Tuning a nanobody against a bacterial methyltransferase

The surface this nanobody covers is a patch of helices and loops, with an exposed tryptophan among many charged and polar side chains. It belongs to a SAM-dependent methyltransferase from Alphaproteobacteria.

Target sequence: MKSWMKTNDVLLDQYYTRQHVAQNLYGVFQKFRNPGRYQLVEPSAGTGSFFRLMPQGSLAFDVDPKYPGIRTADFLSVEIRSEREVAVVGNPPFGRNASMAVRFFNHAAWQASVIALILPRTFRKASIENRLDRNFHLIHEETVQRDAFLFRSKQYDVPAVFQIWERRDDLRELRHVAIHHPDFSWTTADRADFGIQRVGARAGRVHRDFTRSPSSHYFIRGNVESIMKRLNFTKVVHNVAGNPSLSKSEIVSLYRQLTGR

Starting nanobody: ELQLVESGGGLVQAGGSLTVSCAASGFIFSNDRMGWSRQAPGKERELVAYISTDGSTYYEDTVKGRFTISRDNAKNTLYLQMNSLKPEDTAMYYCARISFRNGPRWYWGQGTQVTVSG

This is the structural model for those sequences.
Amino acid sequence: MKSWMKTNDVLLDQYYTRQHVAQNLYGVFQKFRNPGRYQLVEPSAGTGSFFRLMPQGSLAFDVDPKYPGIRTADFLSVEIRSEREVAVVGNPPFGRNASMAVRFFNHAAWQASVIALILPRTFRKASIENRLDRNFHLIHEETVQRDAFLFRSKQYDVPAVFQIWERRDDLRELRHVAIHHPDFSWTTADRADFGIQRVGARAGRVHRDFTRSPSSHYFIRGNVESIMKRLNFTKVVHNVAGNPSLSKSEIVSLYRQLTGR
Amino acid sequence: ELQLVESGGGLVQAGGSLTVSCAASGFIFSNDRMGWSRQAPGKERELVAYISTDGSTYYEDTVKGRFTISRDNAKNTLYLQMNSLKPEDTAMYYCARISFRNGPRWYWGQGTQVTVSG
Repeated sequence: MKSWMKTNDVLLDQYYTRQHVAQNLYGVFQKFRNPGRYQLVEPSAGTGSFFRLMPQGSLAFDVDPKYPGIRTADFLSVEIRSEREVAVVGNPPFGRNASMAVRFFNHAAWQASVIALILPRTFRKASIENRLDRNFHLIHEETVQRDAFLFRSKQYDVPAVFQIWERRDDLRELRHVAIHHPDFSWTTADRADFGIQRVGARAGRVHRDFTRSPSSHYFIRGNVESIMKRLNFTKVVHNVAGNPSLSKSEIVSLYRQLTGR
Repeated sequence: ELQLVESGGGLVQAGGSLTVSCAASGFIFSNDRMGWSRQAPGKERELVAYISTDGSTYYEDTVKGRFTISRDNAKNTLYLQMNSLKPEDTAMYYCARISFRNGPRWYWGQGTQVTVSG
């Protein structure tokens, strides 16, 4: 955030901070698309932070609306009917491991030509991008600071980005997601040389407790335990909505960075 | 004239499999996004799966891993292979097409009934 966007103490109260953040991000959207040319939709509007900035005739949906004019509905069941192309602008629920954010994105992608959403920072990961509609191409991204969100919900500590995507006829190239490496293999607890914790506060912890559940632990065969202990997982375990977690591709990537192989 | 005609519905036991089809005409099938939606009695219509022009697929979480959407461009036919069926999959299944010319325009078939008995 640039210093010219700071305001006096009156504008820093809880109400103005939310309004100021929504105004700034909507202003960013407007640099890329003219709102008057679209049927605008806020998909999970809550208090309508974007909806109240939109032109007359814009649509907003929420299962429990907190602002006049928002329609009571689950966006994942909504079919937008309009003579204009649809632009979806908002802040959807993130869900465990960004699962709800991906669902909202792809439901929007089914029927929209522009998507401008506040999303979990995990949308930077290849594994998430490869799950998004390939007709959509990222045209803008910026980081949204945590203090920009005054959450009365339990999700207020999750880092976020604001991303603008556009539909094109050509397909986005899938990003390579390597989950295999010649030096080791993913296996079961009874065949493993060691385990690594996948989920939770200790995600990345290397151990030899083979009684642990495969739903929360990876089991690895290969003479690489000492190398795996040296991997720095700090930057990747917090690229998720909710609990810290690791993917196989992140482990492979960090392993390659450390070993040069 | 645009037509979407579903077929292949029926009664099936829980845990069983069924394939529904949608015969399409009146548009260039390979150029459009196609999908399946379903509506159970007393519930809203919900998207089940869709297939993009490149063949990439999307599935709702409740059917992911059990259902497979596919298409045969030579036959102008959309398919939904349903495995490990549950009583809660009981619904009218609709073939859907969305056109983006002058905004989103939805086209539906008449539906085919799938009933899953325990």

All structures and outcomes here are computed predictions, unverified by measurement. Numbering runs sequentially along each chain, not by an antibody scheme. Mutations are always in the nanobody, and each candidate is built on and compared with the best design so far, the incumbent.

Problem: Is complex formation predicted to be favoured or disfavoured by S52G/S56D?

Solution: Disfavoured. These CDR2 serines only graze target N135 and R134, respectively, and the candidate has no reliable placement. Added flexibility or charge may unsettle the loop, but the two effects cannot be separated.

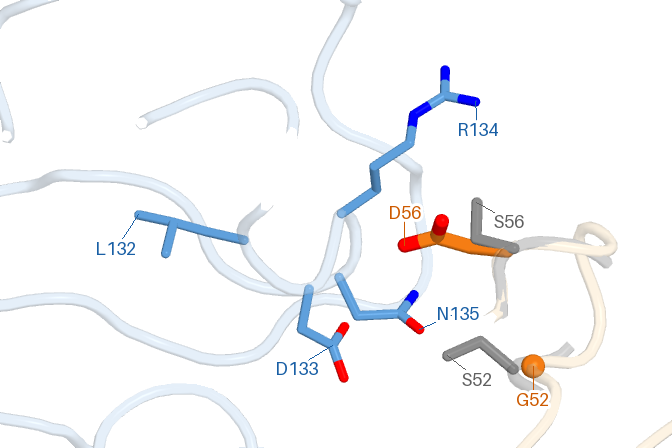
S52G/S56D near target R134 and N135, with old side chains gray, new ones orange and target residues blue. In every panel, a dashed line is a polar contact in that particular model; the text goes by what most predictions agree on, which may be fewer bonds.

Problem: Is the Y50L variant a weaker or stronger partner in the model?

Solution: Weaker, it appears. Y50 in CDR2 rests against target W110 and hydrogen-bonds to target D133 and the N106 backbone. Leucine has neither ring nor hydroxyl, which may explain why no clear binding mode emerges.

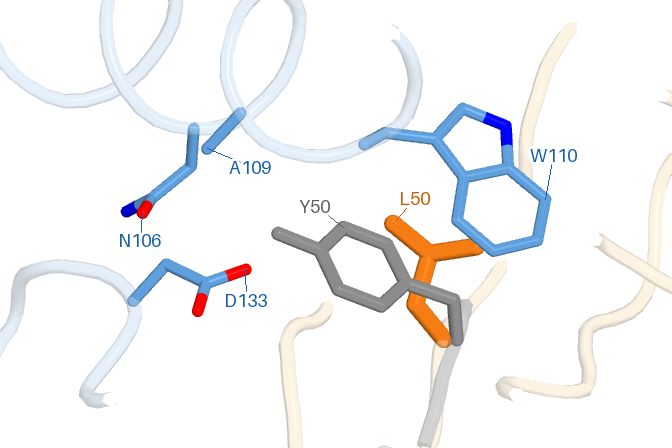
Y50L beside target N106, W110 and D133.

Problem: Does P104F favour or disfavour predicted binding?

Solution: It favours binding greatly, and this candidate becomes the incumbent. The CDR3 proline touches target S82 and V86, whereas phenylalanine lies along the whole stretch from S82 to V86. The broader packing seems to outweigh losses elsewhere, including the salt bridge from binder E60 to target R103. A possible repulsion between binder K64 and target R131 also disappears.

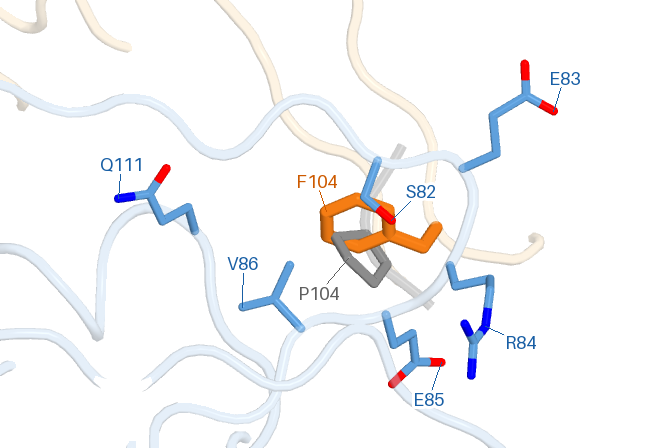
P104F with the target loop from S82 to V86.

Problem: Is the N31D variant expected to be a poorer binder than the incumbent?

Solution: Yes, far poorer. N31 in CDR1 has no stable contact with the target, and the candidate cannot be placed with confidence, so the contacts leave this result unexplained.

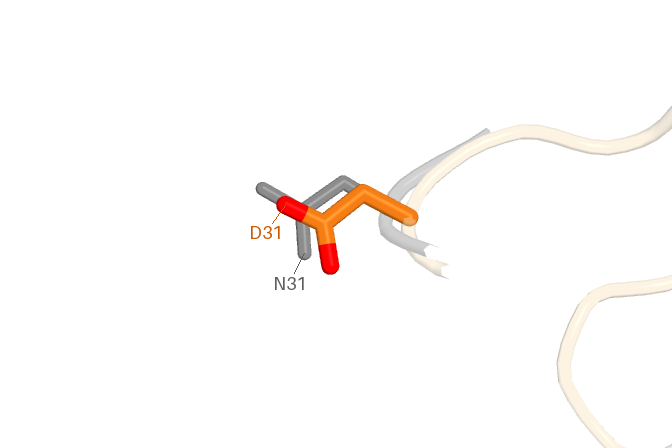
N31D, with no target residue close enough to draw.

Problem: Does the modelled N31D/W106R variant hold the target more tightly?

Solution: Seemingly not; its grip loosens sharply and its position becomes uncertain. W106 in CDR3 lies against target E79, I80 and W110, packing that arginine may not reproduce. However, N31D alone could account for the decline.

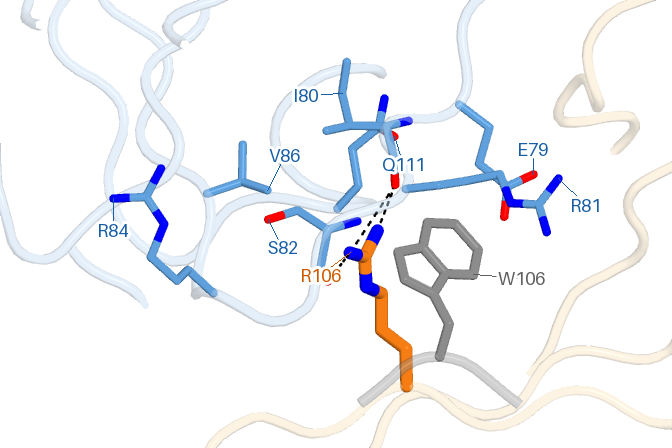
W106R near target E79, I80 and R81.

Problem: Does N31D/S52T represent an improvement in predicted binding?

Solution: No, a large regression. D31 makes no lasting contact, and T52 merely brushes target D133, as serine does. Binder F104 loses target E83, although other contacts form, including binder W106 with target R81. Threonine evidently fails to rescue N31D.

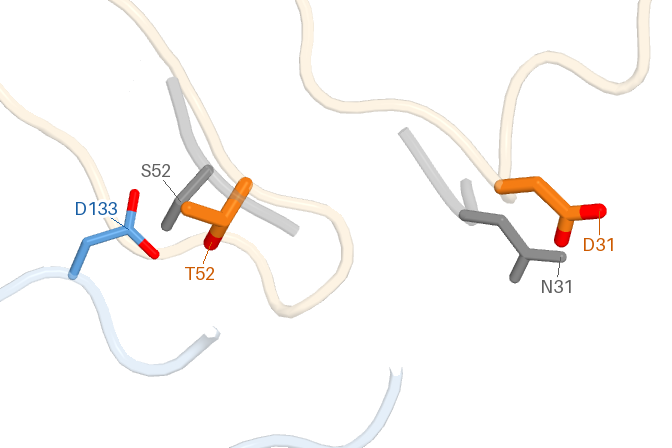
N31D/S52T with target D133.

Problem: Is computed complex formation favoured or disfavoured by N31D/M34L?

Solution: Strongly disfavoured. Either side chain at binder position 34 only skims target W110, and D31 remains unengaged. Despite gains elsewhere, F100 loses target A112 and F104 loses target S82 and E83, hinting that CDR1 changes can disturb how CDR3 sits.

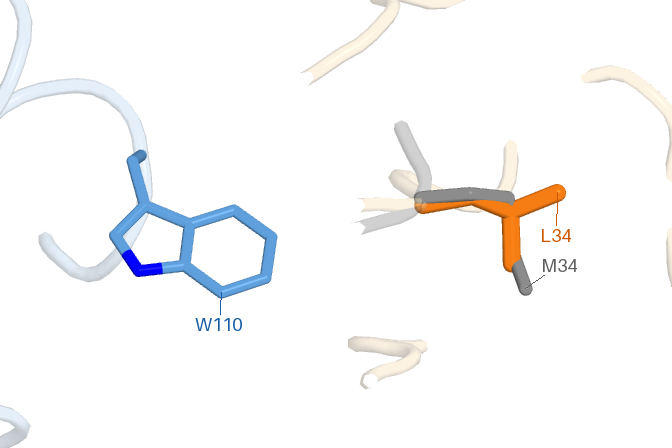
M34L beside target W110.

Problem: Is N31D/G103Y predicted to make a weaker or stronger partner?

Solution: Much weaker, it appears. Neither original residue touches the target consistently, and the candidate finds no dependable orientation. With N31D present, the tyrosine's own effect is unknown.

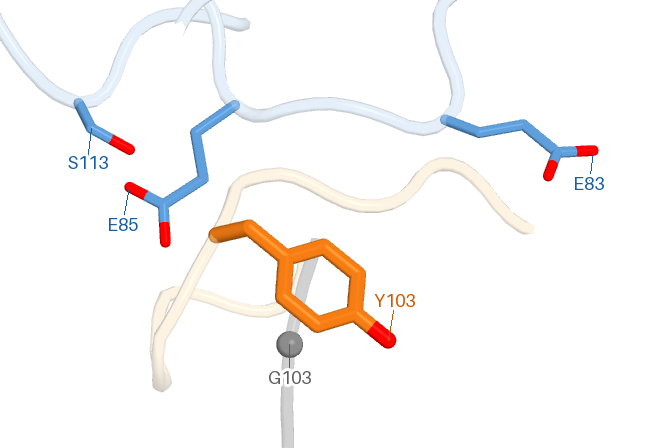
G103Y near target E83, E85 and S113.

Problem: Does W106R alone favour or disfavour modelled binding?

Solution: It disfavours binding heavily, leaving no well-defined complex. Besides its packing, W106 hydrogen-bonds to the backbone of target I80. Arginine might seem a match for nearby target E79, but the site appears to need the broad indole ring more than a positive charge.

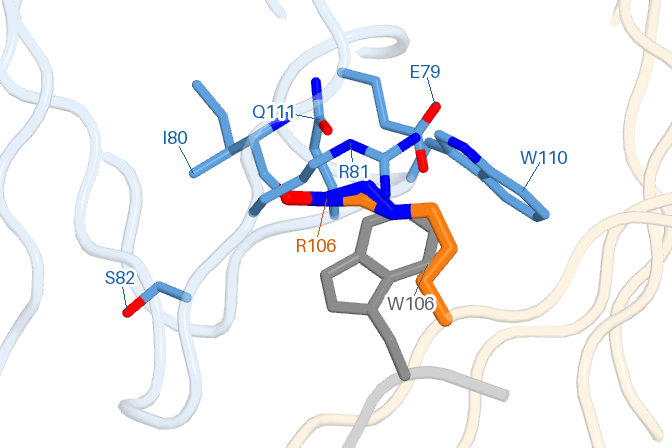
W106R among target E79, I80, W110 and Q111.

Problem: Is the W106I variant predicted to be a poorer binder than the incumbent?

Solution: Yes, far poorer, with no settled placement. Isoleucine is hydrophobic, but lacks tryptophan's flat face and hydrogen-bond donor. Hydrophobicity alone seems insufficient beside target I80 and W110.

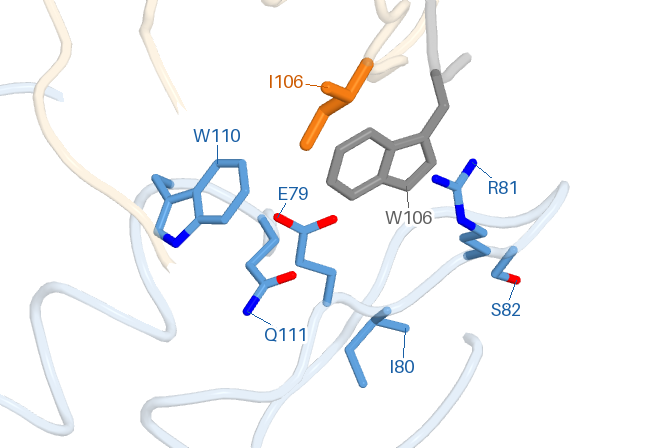
W106I among target E79, I80, W110 and Q111.

Problem: Is Y50N/R101H expected to hold the target more tightly?

Solution: Seemingly not; its grip slackens greatly, and no trustworthy arrangement emerges. Asparagine is probably too short to span target N106, W110 and D133 as Y50 does. Mostly neutral histidine is also unlikely to keep R101's salt bridge to target D169. Either loss could be responsible.

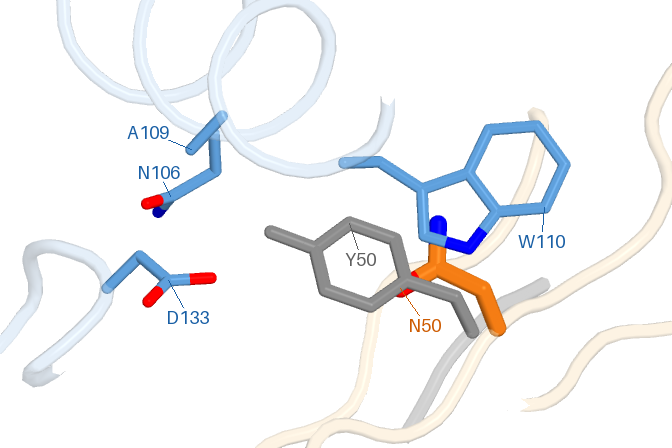
Y50N beside target N106, W110 and D133.

Problem: Does G103R/F104L improve computed binding?

Solution: No, it is a major regression, with the binding geometry unresolved. Leucine offers the target's S82 to V86 loop less surface than F104 does, while replacing glycine may restrict the CDR3 backbone. Neither mutation is tested alone.

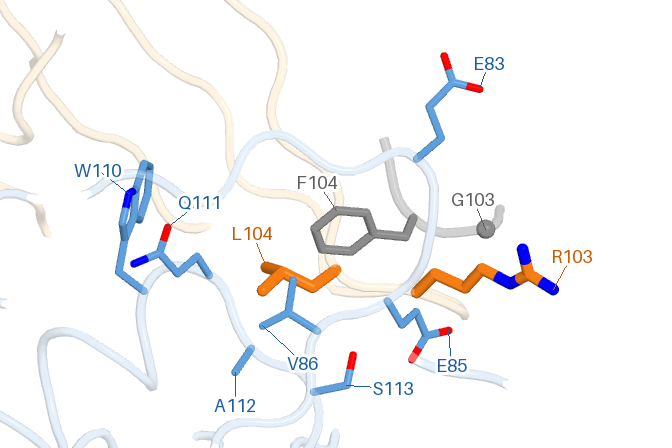
G103R/F104L near target E83, E85 and V86.

Problem: Is predicted complex formation favoured or disfavoured by R101G?

Solution: Strongly disfavoured, and the nanobody no longer docks convincingly. Glycine removes the positive charge that pairs with target D169. That salt bridge probably matters, though a floppier CDR3 could contribute too.

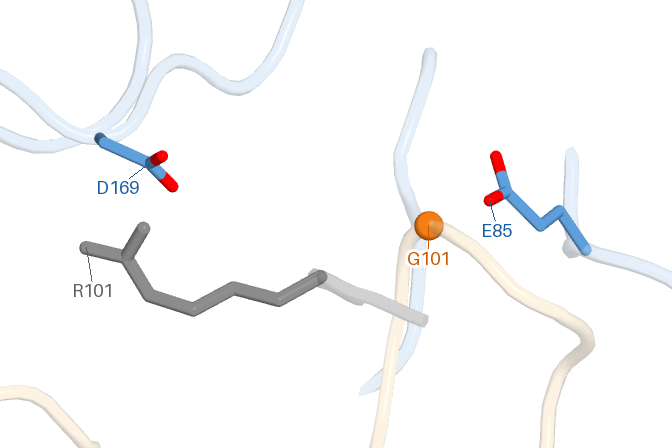
R101G with target E85 and D169.

Problem: Is the D54I/F104Q variant a weaker or stronger partner in the model?

Solution: Far weaker, it appears, with no credible placement. Isoleucine cannot preserve D54's salt bridge to target R134, and glutamine replaces the aromatic ring lying along the target loop. The blame cannot be divided between them.

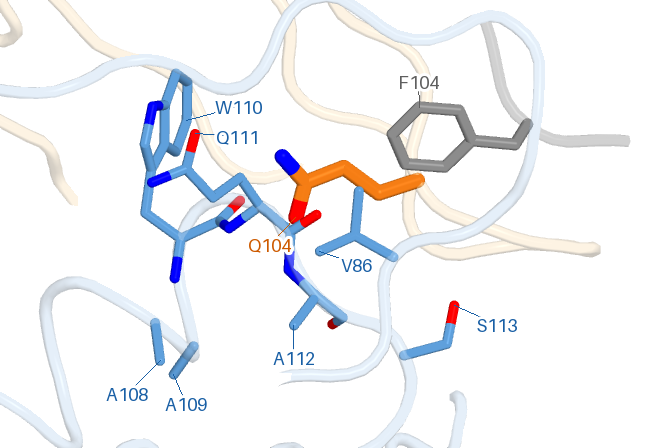
F104Q near target V86, W110 and Q111.

Problem: Does Y50T/F104S favour or disfavour expected binding?

Solution: It disfavours binding severely, and the complex is poorly defined. Two aromatic residues become small polar ones, plausibly stripping packing from both target W110 and the S82 to V86 loop.

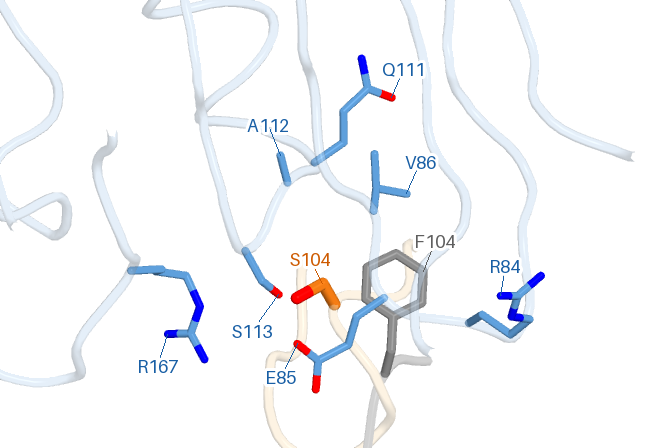
F104S near target R84, E85 and V86.

Problem: Is R97K/F100Y predicted to be a poorer binder than the incumbent?

Solution: No, it is a far better one, and takes over as incumbent. F100 sits against target A112, S113 and R167; Y100 keeps the last two and trades A112 for E85. K97, like the arginine before it, hardly reaches target W110. A hydroxyl-bearing ring may suit the charged surroundings of position 100, but neither mutation is isolated. A few contacts also vanish, including binder R33's hydrogen bond to target N135, so the contacts only partly explain the gain.

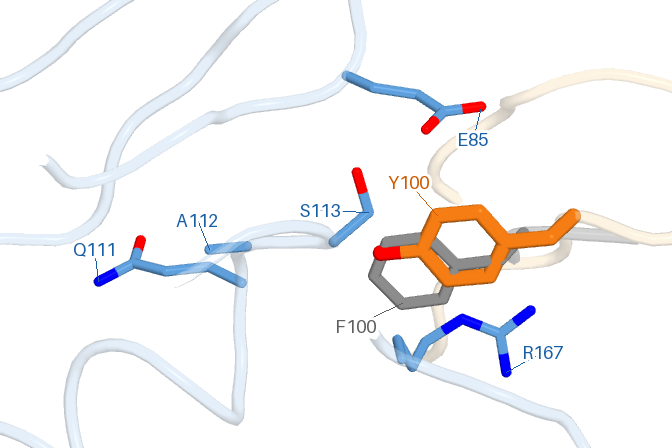
F100Y among target E85, A112, S113 and R167.

Problem: Does the modelled D54E/F104H variant hold the target more tightly?

Solution: Seemingly not; its grip is much looser. E54 touches target L171 instead of pairing with R134. H104 leaves target E83, R84 and E85 for I80, V86 and Q111, and binder R101 loses its salt bridge to target D169. New hydrogen bonds from histidine to the target backbone apparently fail to compensate.

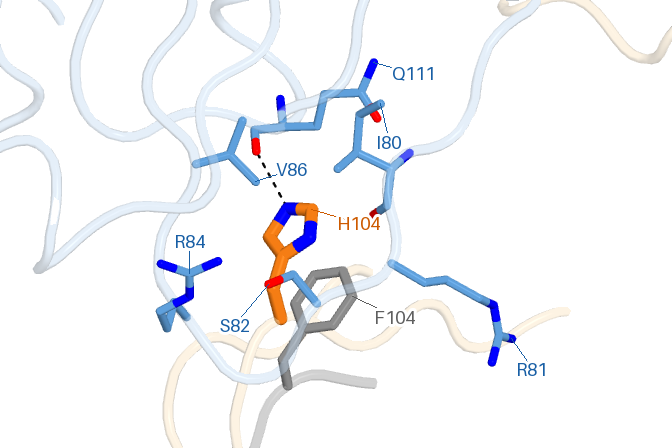
F104H near target I80, V86 and Q111.

The best design overall carries R97K/F100Y/P104F. It has a confidently modelled interface and is predicted to bind far better than the start.

Final nanobody: ELQLVESGGGLVQAGGSLTVSCAASGFIFSNDRMGWSRQAPGKERELVAYISTDGSTYYEDTVKGRFTISRDNAKNTLYLQMNSLKPEDTAMYYCAKISYRNGFRWYWGQGTQVTVSG

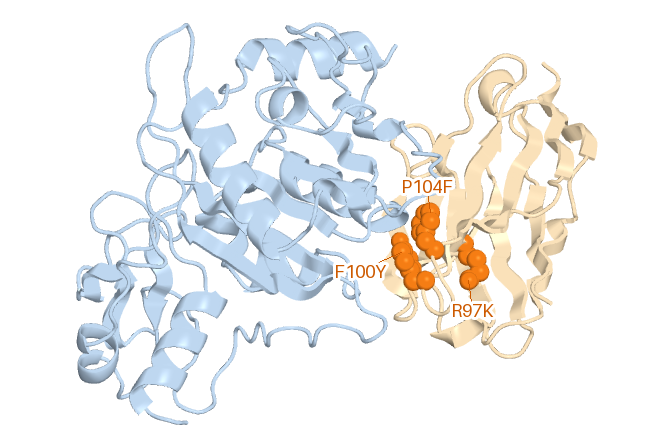
The final complex, with the target pale blue, the nanobody pale orange and the side chains of R97K/F100Y/P104F as orange spheres.

For this target, the predictions favour a binder built around aromatic side chains. Binder Y50 and W106 both meet target W110, F104 covers the target loop from E83 to E85, and Y100, introduced together with K97, lies against target E85, S113 and R167. Complementary charges surround them: binder R33, D54, E60, D61 and R101 pair with target D133, R134, K2, R103 and D169, respectively, though of these only binder R101 is mutated alone.

The predictions argue against giving up the rings at binder positions 50 and 106, removing the charge at 101, or placing aspartate at 31 despite its lack of steady contact. They also favour keeping binder D54 and F104, with the caution that every replacement of those two comes paired with another mutation.